# Binder variants against an antibiotic biosynthesis monooxygenase

The target is an antibiotic biosynthesis monooxygenase from Actinomycetes.

Target sequence: MKGSVRVLLHLRVPPGEENRVEDLYHRVSRELEGTPGLLRNELLQGLAVPEEWAVLSEWRDTDAFRAWENGPHHRDATAPLRPYQNRAAGSVFGLYEVRAEY

Starting binder sequence: GEEEKEAEKEKLFAQMKGLIAEAVKVSEKIDVKMKKAEKEYEAQKKKTSSKKELKRLEKEYNARSKAIDAMFEGPFDILGAKVDVIAQQLKALN

Predicted structure:
């Protein structure tokens, strides 16, 4: 949907931690149910670098994402995944607006 | 050789897992405090229907949540930086 937002939270998941991260992701996602403007999210594992994972979330628009990001629920919902967040220089999140889709 | 590279990778992954376990302990402390803050906020919301009071409560909750996050920001930054170094070392092996 044009104008919708995609957010990519980068994770690093060492070998043997896969099931734990999946369990944490499910718990986080259940707490996010009902968040205004959150349309869906997905847990992704890299194919080229299997330790590099991501959570991809889809938001109706920028206002919905910013309301969540500026509120307390952002910090509460993402806390369980913080140990696995990729903290390389720059942003923890990739943030994109959809310009086109098929 | 390749045996030495694989042994070094295994050692680096073990170190990374140890740092993540430390970060999990920090995350558990944050989670407890955040859940308590949310529970108290939800209870306070049920005591009023005033728009003004609801706005005040939300502002207080947001401030409390920020304070909790800030309390643990240092430990997460230290642990995260160490994990990043190990990730770079793993990358350099290939």
């Amino acid at each position: 949907m044009k104008g919708s937002v995609r957010v990519l939270l980068h994770l690093r998941v060492p070998p043997g931690e896969e099931n734990r991260v999946e369990d944490l992701y499910h718990r986080v996602s259940r707490e996010l149910e009902g968040t205004p403007g959150l349309l869906r999210n997905e847990l992704l594992q890299g194919l080229a670098v299997p330790e590099e994972w991501a959570v991809l979330s889809e938001w109706r628009d920028t206002d919905a994402f910013r309301a969540w990001e500026n509120g307390p629920h952002h910090r509460d919902a993402t806390a369980p995944l913080r140990p696995y967040q990729n903290r390389a220089a720059g942003s923890v999140f990739g943030l994109y607006e959809v310009r086109a889709e098929y | 050789g390749e045996e030495e590279k694989e042994a070094e990778k295994e050692k680096l992954f073990a170190q990374m897992k140890g740092l993540i376990a430390e970060a999990v302990k920090v995350s558990e402390k944050i989670d407890v405090k955040m859940k308590k803050a949310e529970k108290e906020y939800e209870a306070q919301k049920k005591k009023t229907s005033s728009k003004k009071e609801l706005k005040r409560l939300e502002k207080e909750y947001n401030a409390r949540s920020k304070a909790i996050d800030a309390m643990f920001e240092g430990p997460f930054d230290i642990l995260g930086a160490k994990v990043d170094v190990i990730a770079q070392q793993l990358k350099a092996l290939n």

All structures and binding outcomes described here are computed predictions, not measurements.

## M34->A and S65->E

With M34->A and S65->E in place, predicted binding is about the same, and the starting design remains the running best. Binder position 65 trades a hydrogen bond to target R75 for a salt bridge. That arginine also gains binder D69 as a partner but loses N62, so the changes may offset each other. Binder position 34 has little contact either way.

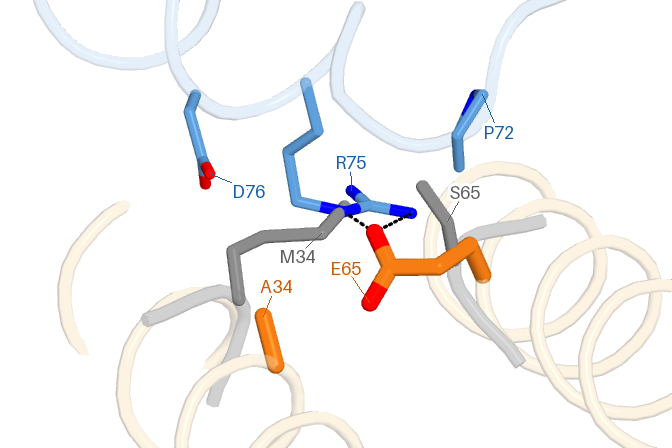
S65->E and M34->A near target P72, R75 and D76, with old side chains gray, new ones orange and target residues blue. These views use one predicted model apiece and draw its polar contacts as dashes; the description keeps to bonds found in a majority of the models.

## A23->V and D84->W

Binding is expected to fall sharply with A23->V and D84->W. Beforehand, binder A23 rests against target P83, and binder D84 grazes target N86, R87 and A88. The variant cannot be placed reliably, so crowding by the larger side chains is only a possible explanation.

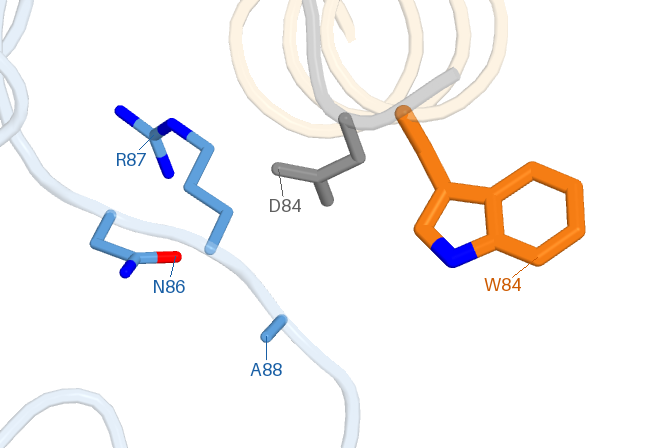
D84->W, overlaid on the earlier pose, beside target N86, R87 and A88.

## V24->I and S65->I

Introducing V24->I and S65->I leaves predicted affinity roughly unchanged. Isoleucine at 24 meets target P83 as valine does. Target R75 loses its hydrogen bonds from binder positions 62 and 65, which suggests that they are dispensable.

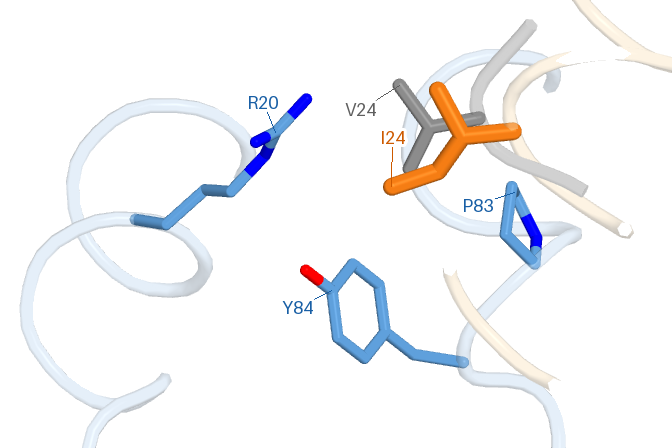
V24->I with target R20, P83 and Y84.

## K17->V and F76->E

K17->V with F76->E is predicted to impair binding. Valine keeps the lysine's contact with target P14 and adds target E17, but loses the hydrogen bond to the target P15 backbone. At binder 76, aromatic packing against target R82 gives way to salt bridges with R75 and R82, while neighboring polar contacts rearrange. Either replacement could be responsible.

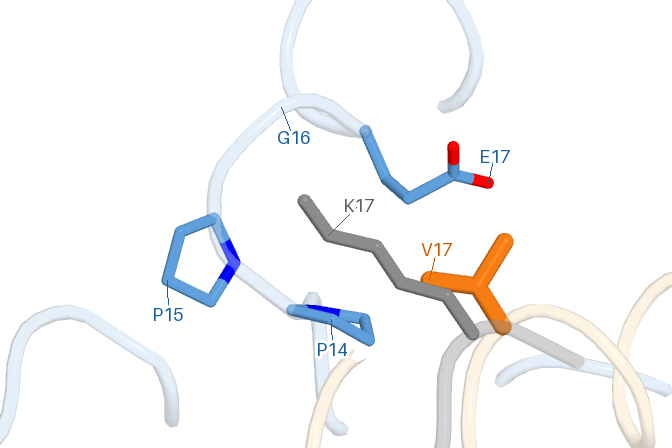
K17->V with target P14, P15, G16 and E17.

## G80->N and D84->Y

The G80->N, D84->Y variant shows little change in computed affinity. Both original residues only brush the target. The asparagine now hydrogen-bonds to the backbone of target R87, the tyrosine lies against target A88, and binder K35 pairs with target D76, all without evident benefit.

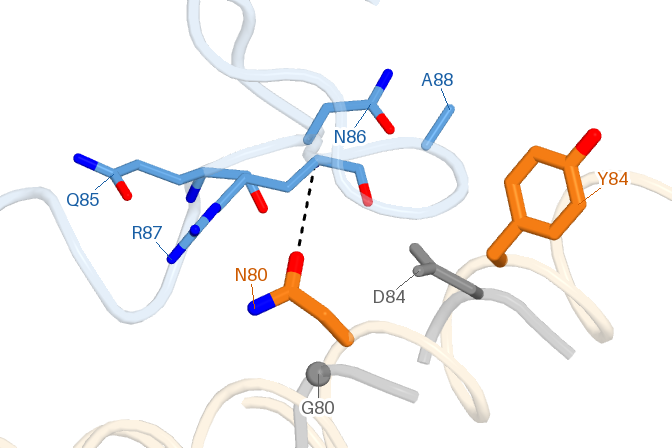
D84->Y and G80->N with target Q85, N86, R87 and A88.

## F13->I and E38->N

With F13->I and E38->N, the design is modelled to bind about as well as the running best. The phenylalanine spans target P14, P15 and E51, whereas isoleucine reaches only P15. Asparagine removes a negative charge near target D76, which may compensate.

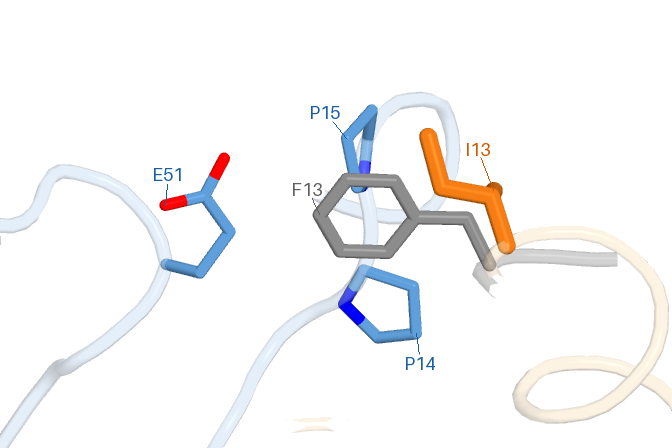
F13->I with target P14, P15 and E51.

## S65->V and D77->W

After S65->V and D77->W, binding is expected to decrease. Target R75 loses its hydrogen bonds from binder 62 and 65, and the valine merely skims target P72. The tryptophan finds no stable partner, where aspartate lightly touches target R87. The same hydrogen bonds are lost harmlessly in the S65->I variant, so the contacts do not readily explain the decline.

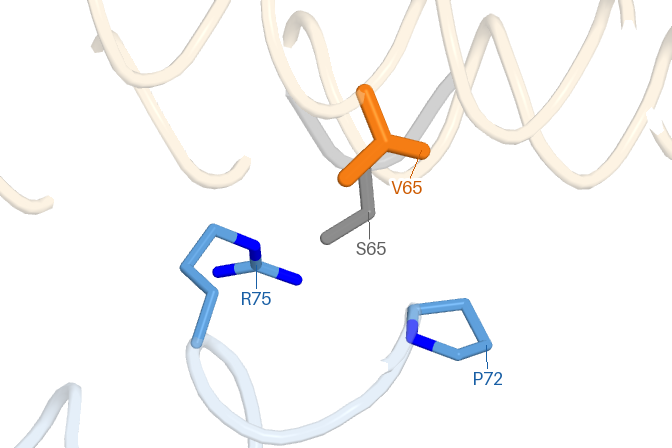
S65->V with target P72 and R75.

## I20->K and F76->D

Introducing I20->K and F76->D greatly lowers predicted affinity, and no dependable binding arrangement emerges. In the running best, binder I20 sits against target P14 and Y84, and binder F76 against target R82. Charged groups probably substitute poorly for this nonpolar packing.

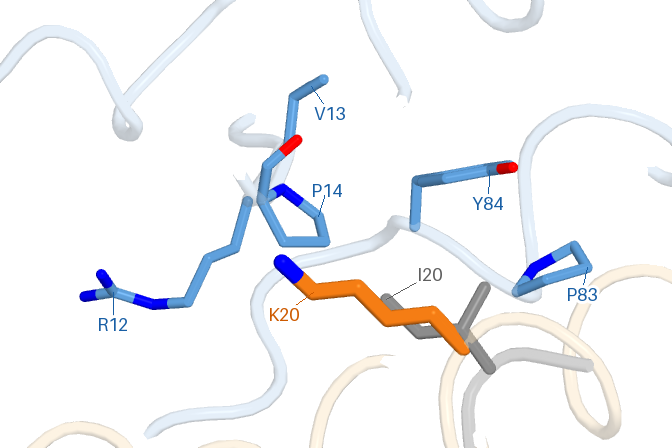
I20->K, overlaid on the earlier pose, with target R12, V13, P14, P83 and Y84.

## K17->D and F76->D

K17->D with F76->D is predicted to impair binding severely, leaving the binder's placement uncertain. Aspartate cannot donate the lysine's hydrogen bond to the target P15 backbone and may repel target E17. At binder 76, it offers little surface to replace the ring against target R82.

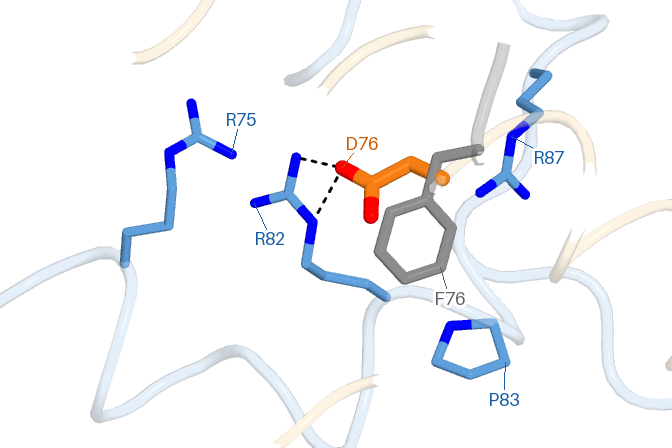
F76->D with target R75, R82, P83 and R87.

## S65->W and K66->Q

The S65->W, K66->Q variant has about the same computed affinity as the running best. Tryptophan lies against target R75 in place of the serine's hydrogen bond, while glutamine gives up the lysine's packing there. Binder N62 also releases R75, which appears to accept varied partners.

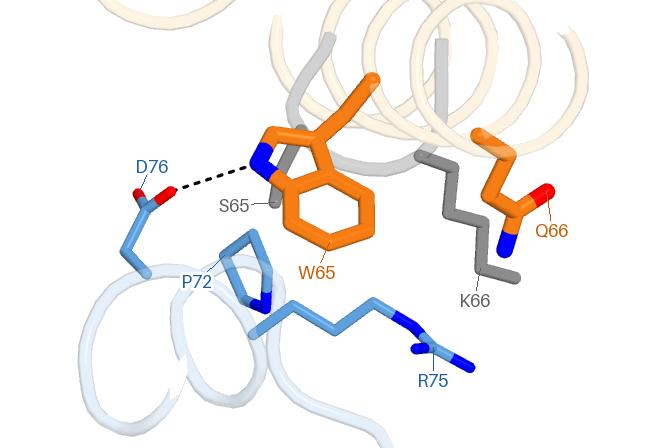
S65->W and K66->Q with target P72, R75 and D76.

## K66->R and D84->Q

With K66->R and D84->Q in place, predicted binding is essentially level. Binder 66 loosens its contact with target R75, which exchanges hydrogen bonds from binder N62 and S65 for a salt bridge with D69. The glutamine meets target A88 more closely than aspartate does.

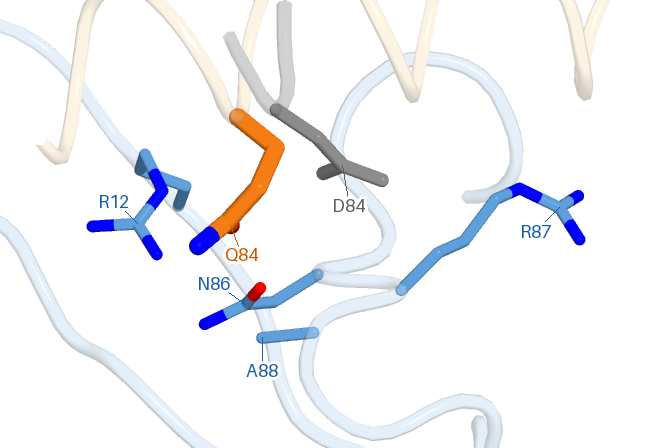
D84->Q with target R12, N86, R87 and A88.

## M16->L and F76->Y

Binding is expected to weaken with M16->L and F76->Y. Binder 16 still touches target R12 and P14, and binder 76 still touches target R82, so the contacts give no explanation. Leucine's branching or tyrosine's hydroxyl may fit less well.

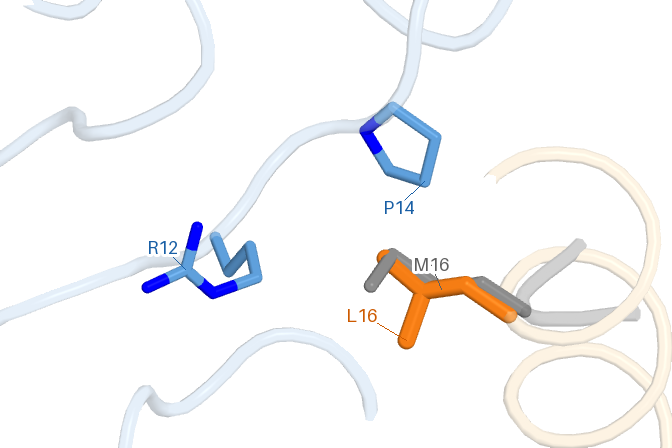
M16->L with target R12 and P14.

## K35->M and D84->L

Introducing K35->M and D84->L sharply reduces predicted affinity and yields no trustworthy complex. Both replacements remove a charge, but binder K35 has no lasting target contact and binder D84 only grazes target N86, R87 and A88. These contacts do not account for so large a loss.

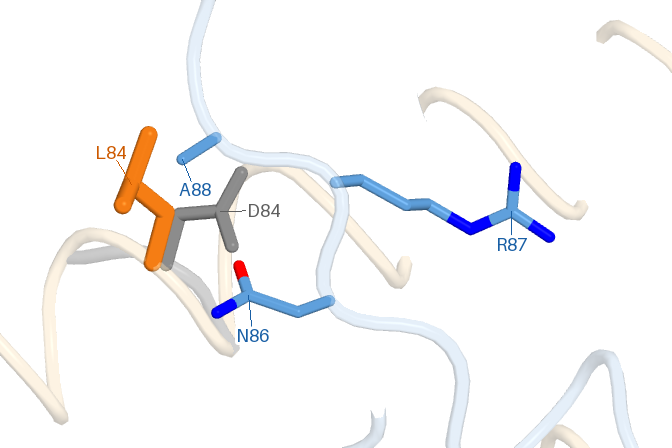
D84->L, overlaid on the earlier pose, with target N86, R87 and A88.

## K17->R and M34->A

K17->R with M34->A is predicted to improve binding, and this variant becomes the running best. Arginine preserves the contact with target P14 and the hydrogen bond to the P15 backbone, and also reaches target E17. The alanine settles against target R75, which methionine only skims. Binder D69 and E73 gain salt bridges to target R75 and R87, respectively, while binder N62 releases R75. M34->A also appears in an earlier neutral variant, which points toward the arginine without isolating it.

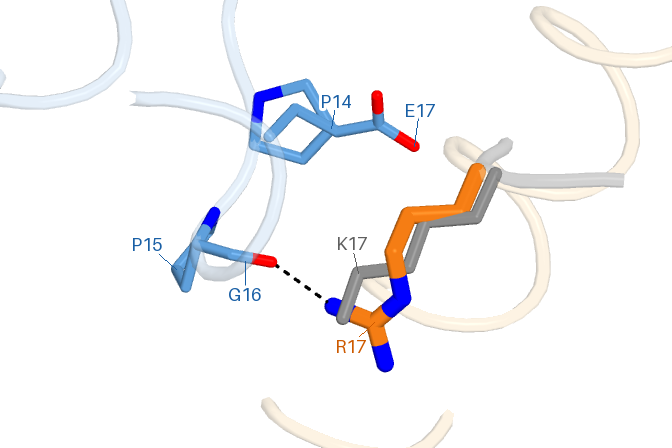
K17->R with target P14, P15, G16 and E17.

## I20->K and K66->I

The I20->K, K66->I variant shows a large loss in computed affinity and has no reliable placement. In the new running best, binder K66 hydrogen-bonds to target N70, which an isoleucine side chain cannot do. Lysine at 20 again puts a charge where isoleucine meets target P14 and Y84, plausibly the greater cost.

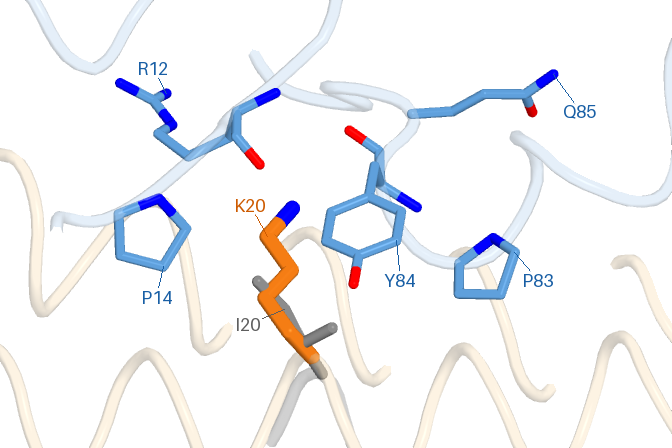
I20->K, overlaid on the earlier pose, with target R12, P14, P83, Y84 and Q85.

## F13->Y and D77->A

With F13->Y and D77->A, modelled binding stays about level. Tyrosine keeps the ring against target P15 and E51, loses P14 and adds a hydrogen bond to E51. Alanine removes the salt bridge that binder D77 now makes with target R87, so gains and losses may cancel.

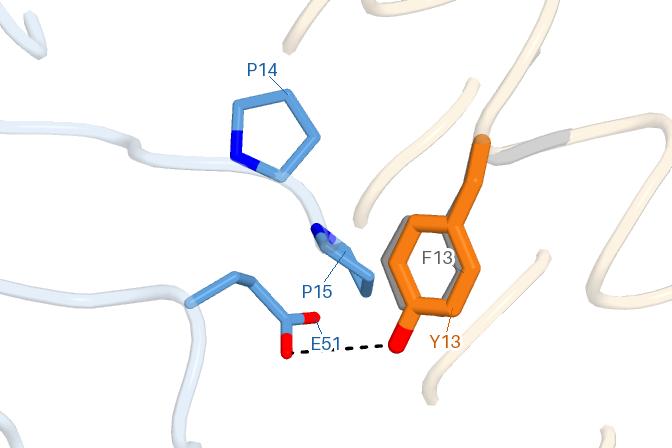
F13->Y with target P14, P15 and E51.

## F13->I and R17->V

After F13->I and R17->V, binding is expected to drop far below the running best. Binder 13 loses target P14 and E51, and binder 17 loses its hydrogen bond to the target P15 backbone. F13->I is tolerated alongside E38->N, so the valine, or weakening both holds on this target loop at once, is the likelier cause.

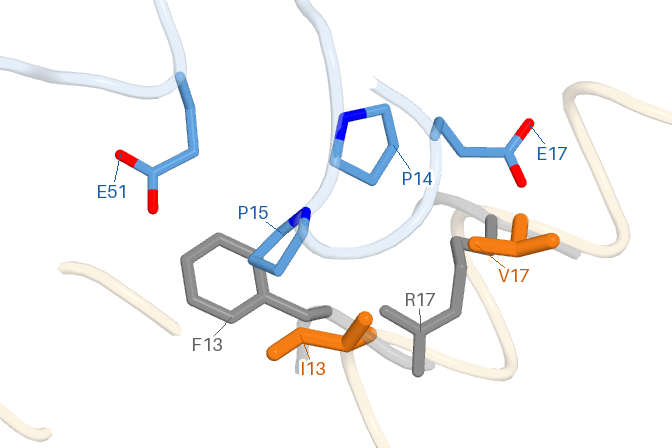
R17->V and F13->I with target P14, P15, E17 and E51.

## E38->K and Y41->W

Introducing E38->K and Y41->W raises predicted affinity, and both are carried forward. The charge reversal turns a likely repulsion from target D76 into a salt bridge. Tryptophan lays its larger ring against target P72, whereas tyrosine has no consistent contact. Both may contribute.

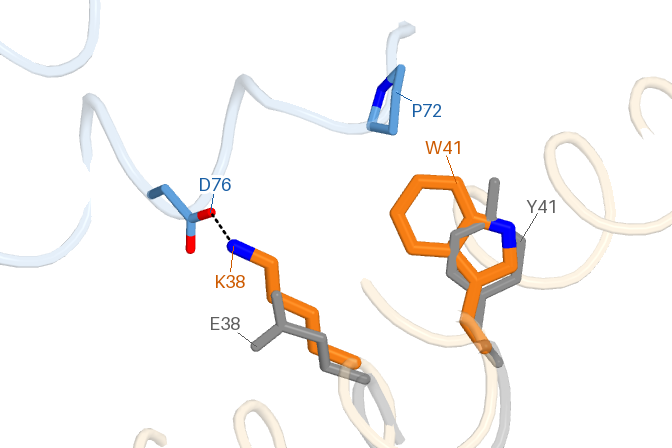
E38->K and Y41->W with target P72 and D76.

## I30->R and D77->Q

The I30->R, D77->Q variant gains computed affinity and becomes the running best. Isoleucine only brushes target R75 and R82, whereas arginine lies along target D76 and takes over the salt bridge from binder K38. Glutamine gives up the salt bridge to target R87. Binder W41, Y61 and N62 gain contacts with target H73, D76 and R75, respectively, while binder D31 and A34 lose theirs with R75. Closer engagement around target D76 may explain the gain.

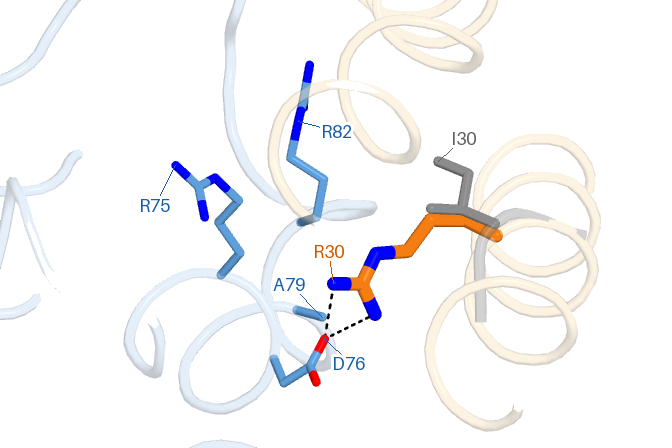
I30->R with target R75, D76, A79 and R82.

## The final design

The best design overall carries K17->R, I30->R, M34->A, E38->K, Y41->W and D77->Q. It is predicted to bind far better than the start, with a confidently modelled interface.

Final binder sequence: GEEEKEAEKEKLFAQMRGLIAEAVKVSEKRDVKAKKAKKEWEAQKKKTSSKKELKRLEKEYNARSKAIDAMFEGPFQILGAKVDVIAQQLKALN

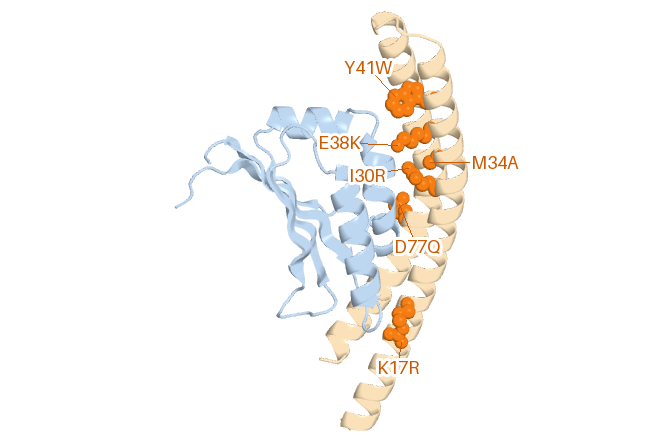
The final complex, with the target pale blue, the binder pale orange and side chains that differ from the start as orange spheres.

## What the target wants from a binder

On the binder's first helix, the predictions favor nonpolar packing against target P14, P15, P83 and Y84, supplied by an aromatic ring at 13, M16, I20, A23 and valine or isoleucine at 24. Binder 17 suits a long hydrogen-bond donor such as arginine, which reaches the target P15 backbone. Farther along, the better designs offer target D76 a positive charge from 30 or 38, and target P72 a tryptophan from 41.

On the second helix, the predictions favor keeping F76 against target R82. In the final model, binder E73 pairs with target R82 and R87, binder D84 with target R12, and binder K91 with target E52. Binder 65 and 66, near target R75, accept several kinds of side chain.

The predictions disfavor variants with lysine at binder 20, valine or aspartate at 17, an acidic residue at 76, or leucine or tryptophan at 84, although tyrosine and glutamine are tolerated there. M16->L with F76->Y and S65->V with D77->W are also unfavorable. Because every variant combines two replacements, these preferences for single positions remain inferences.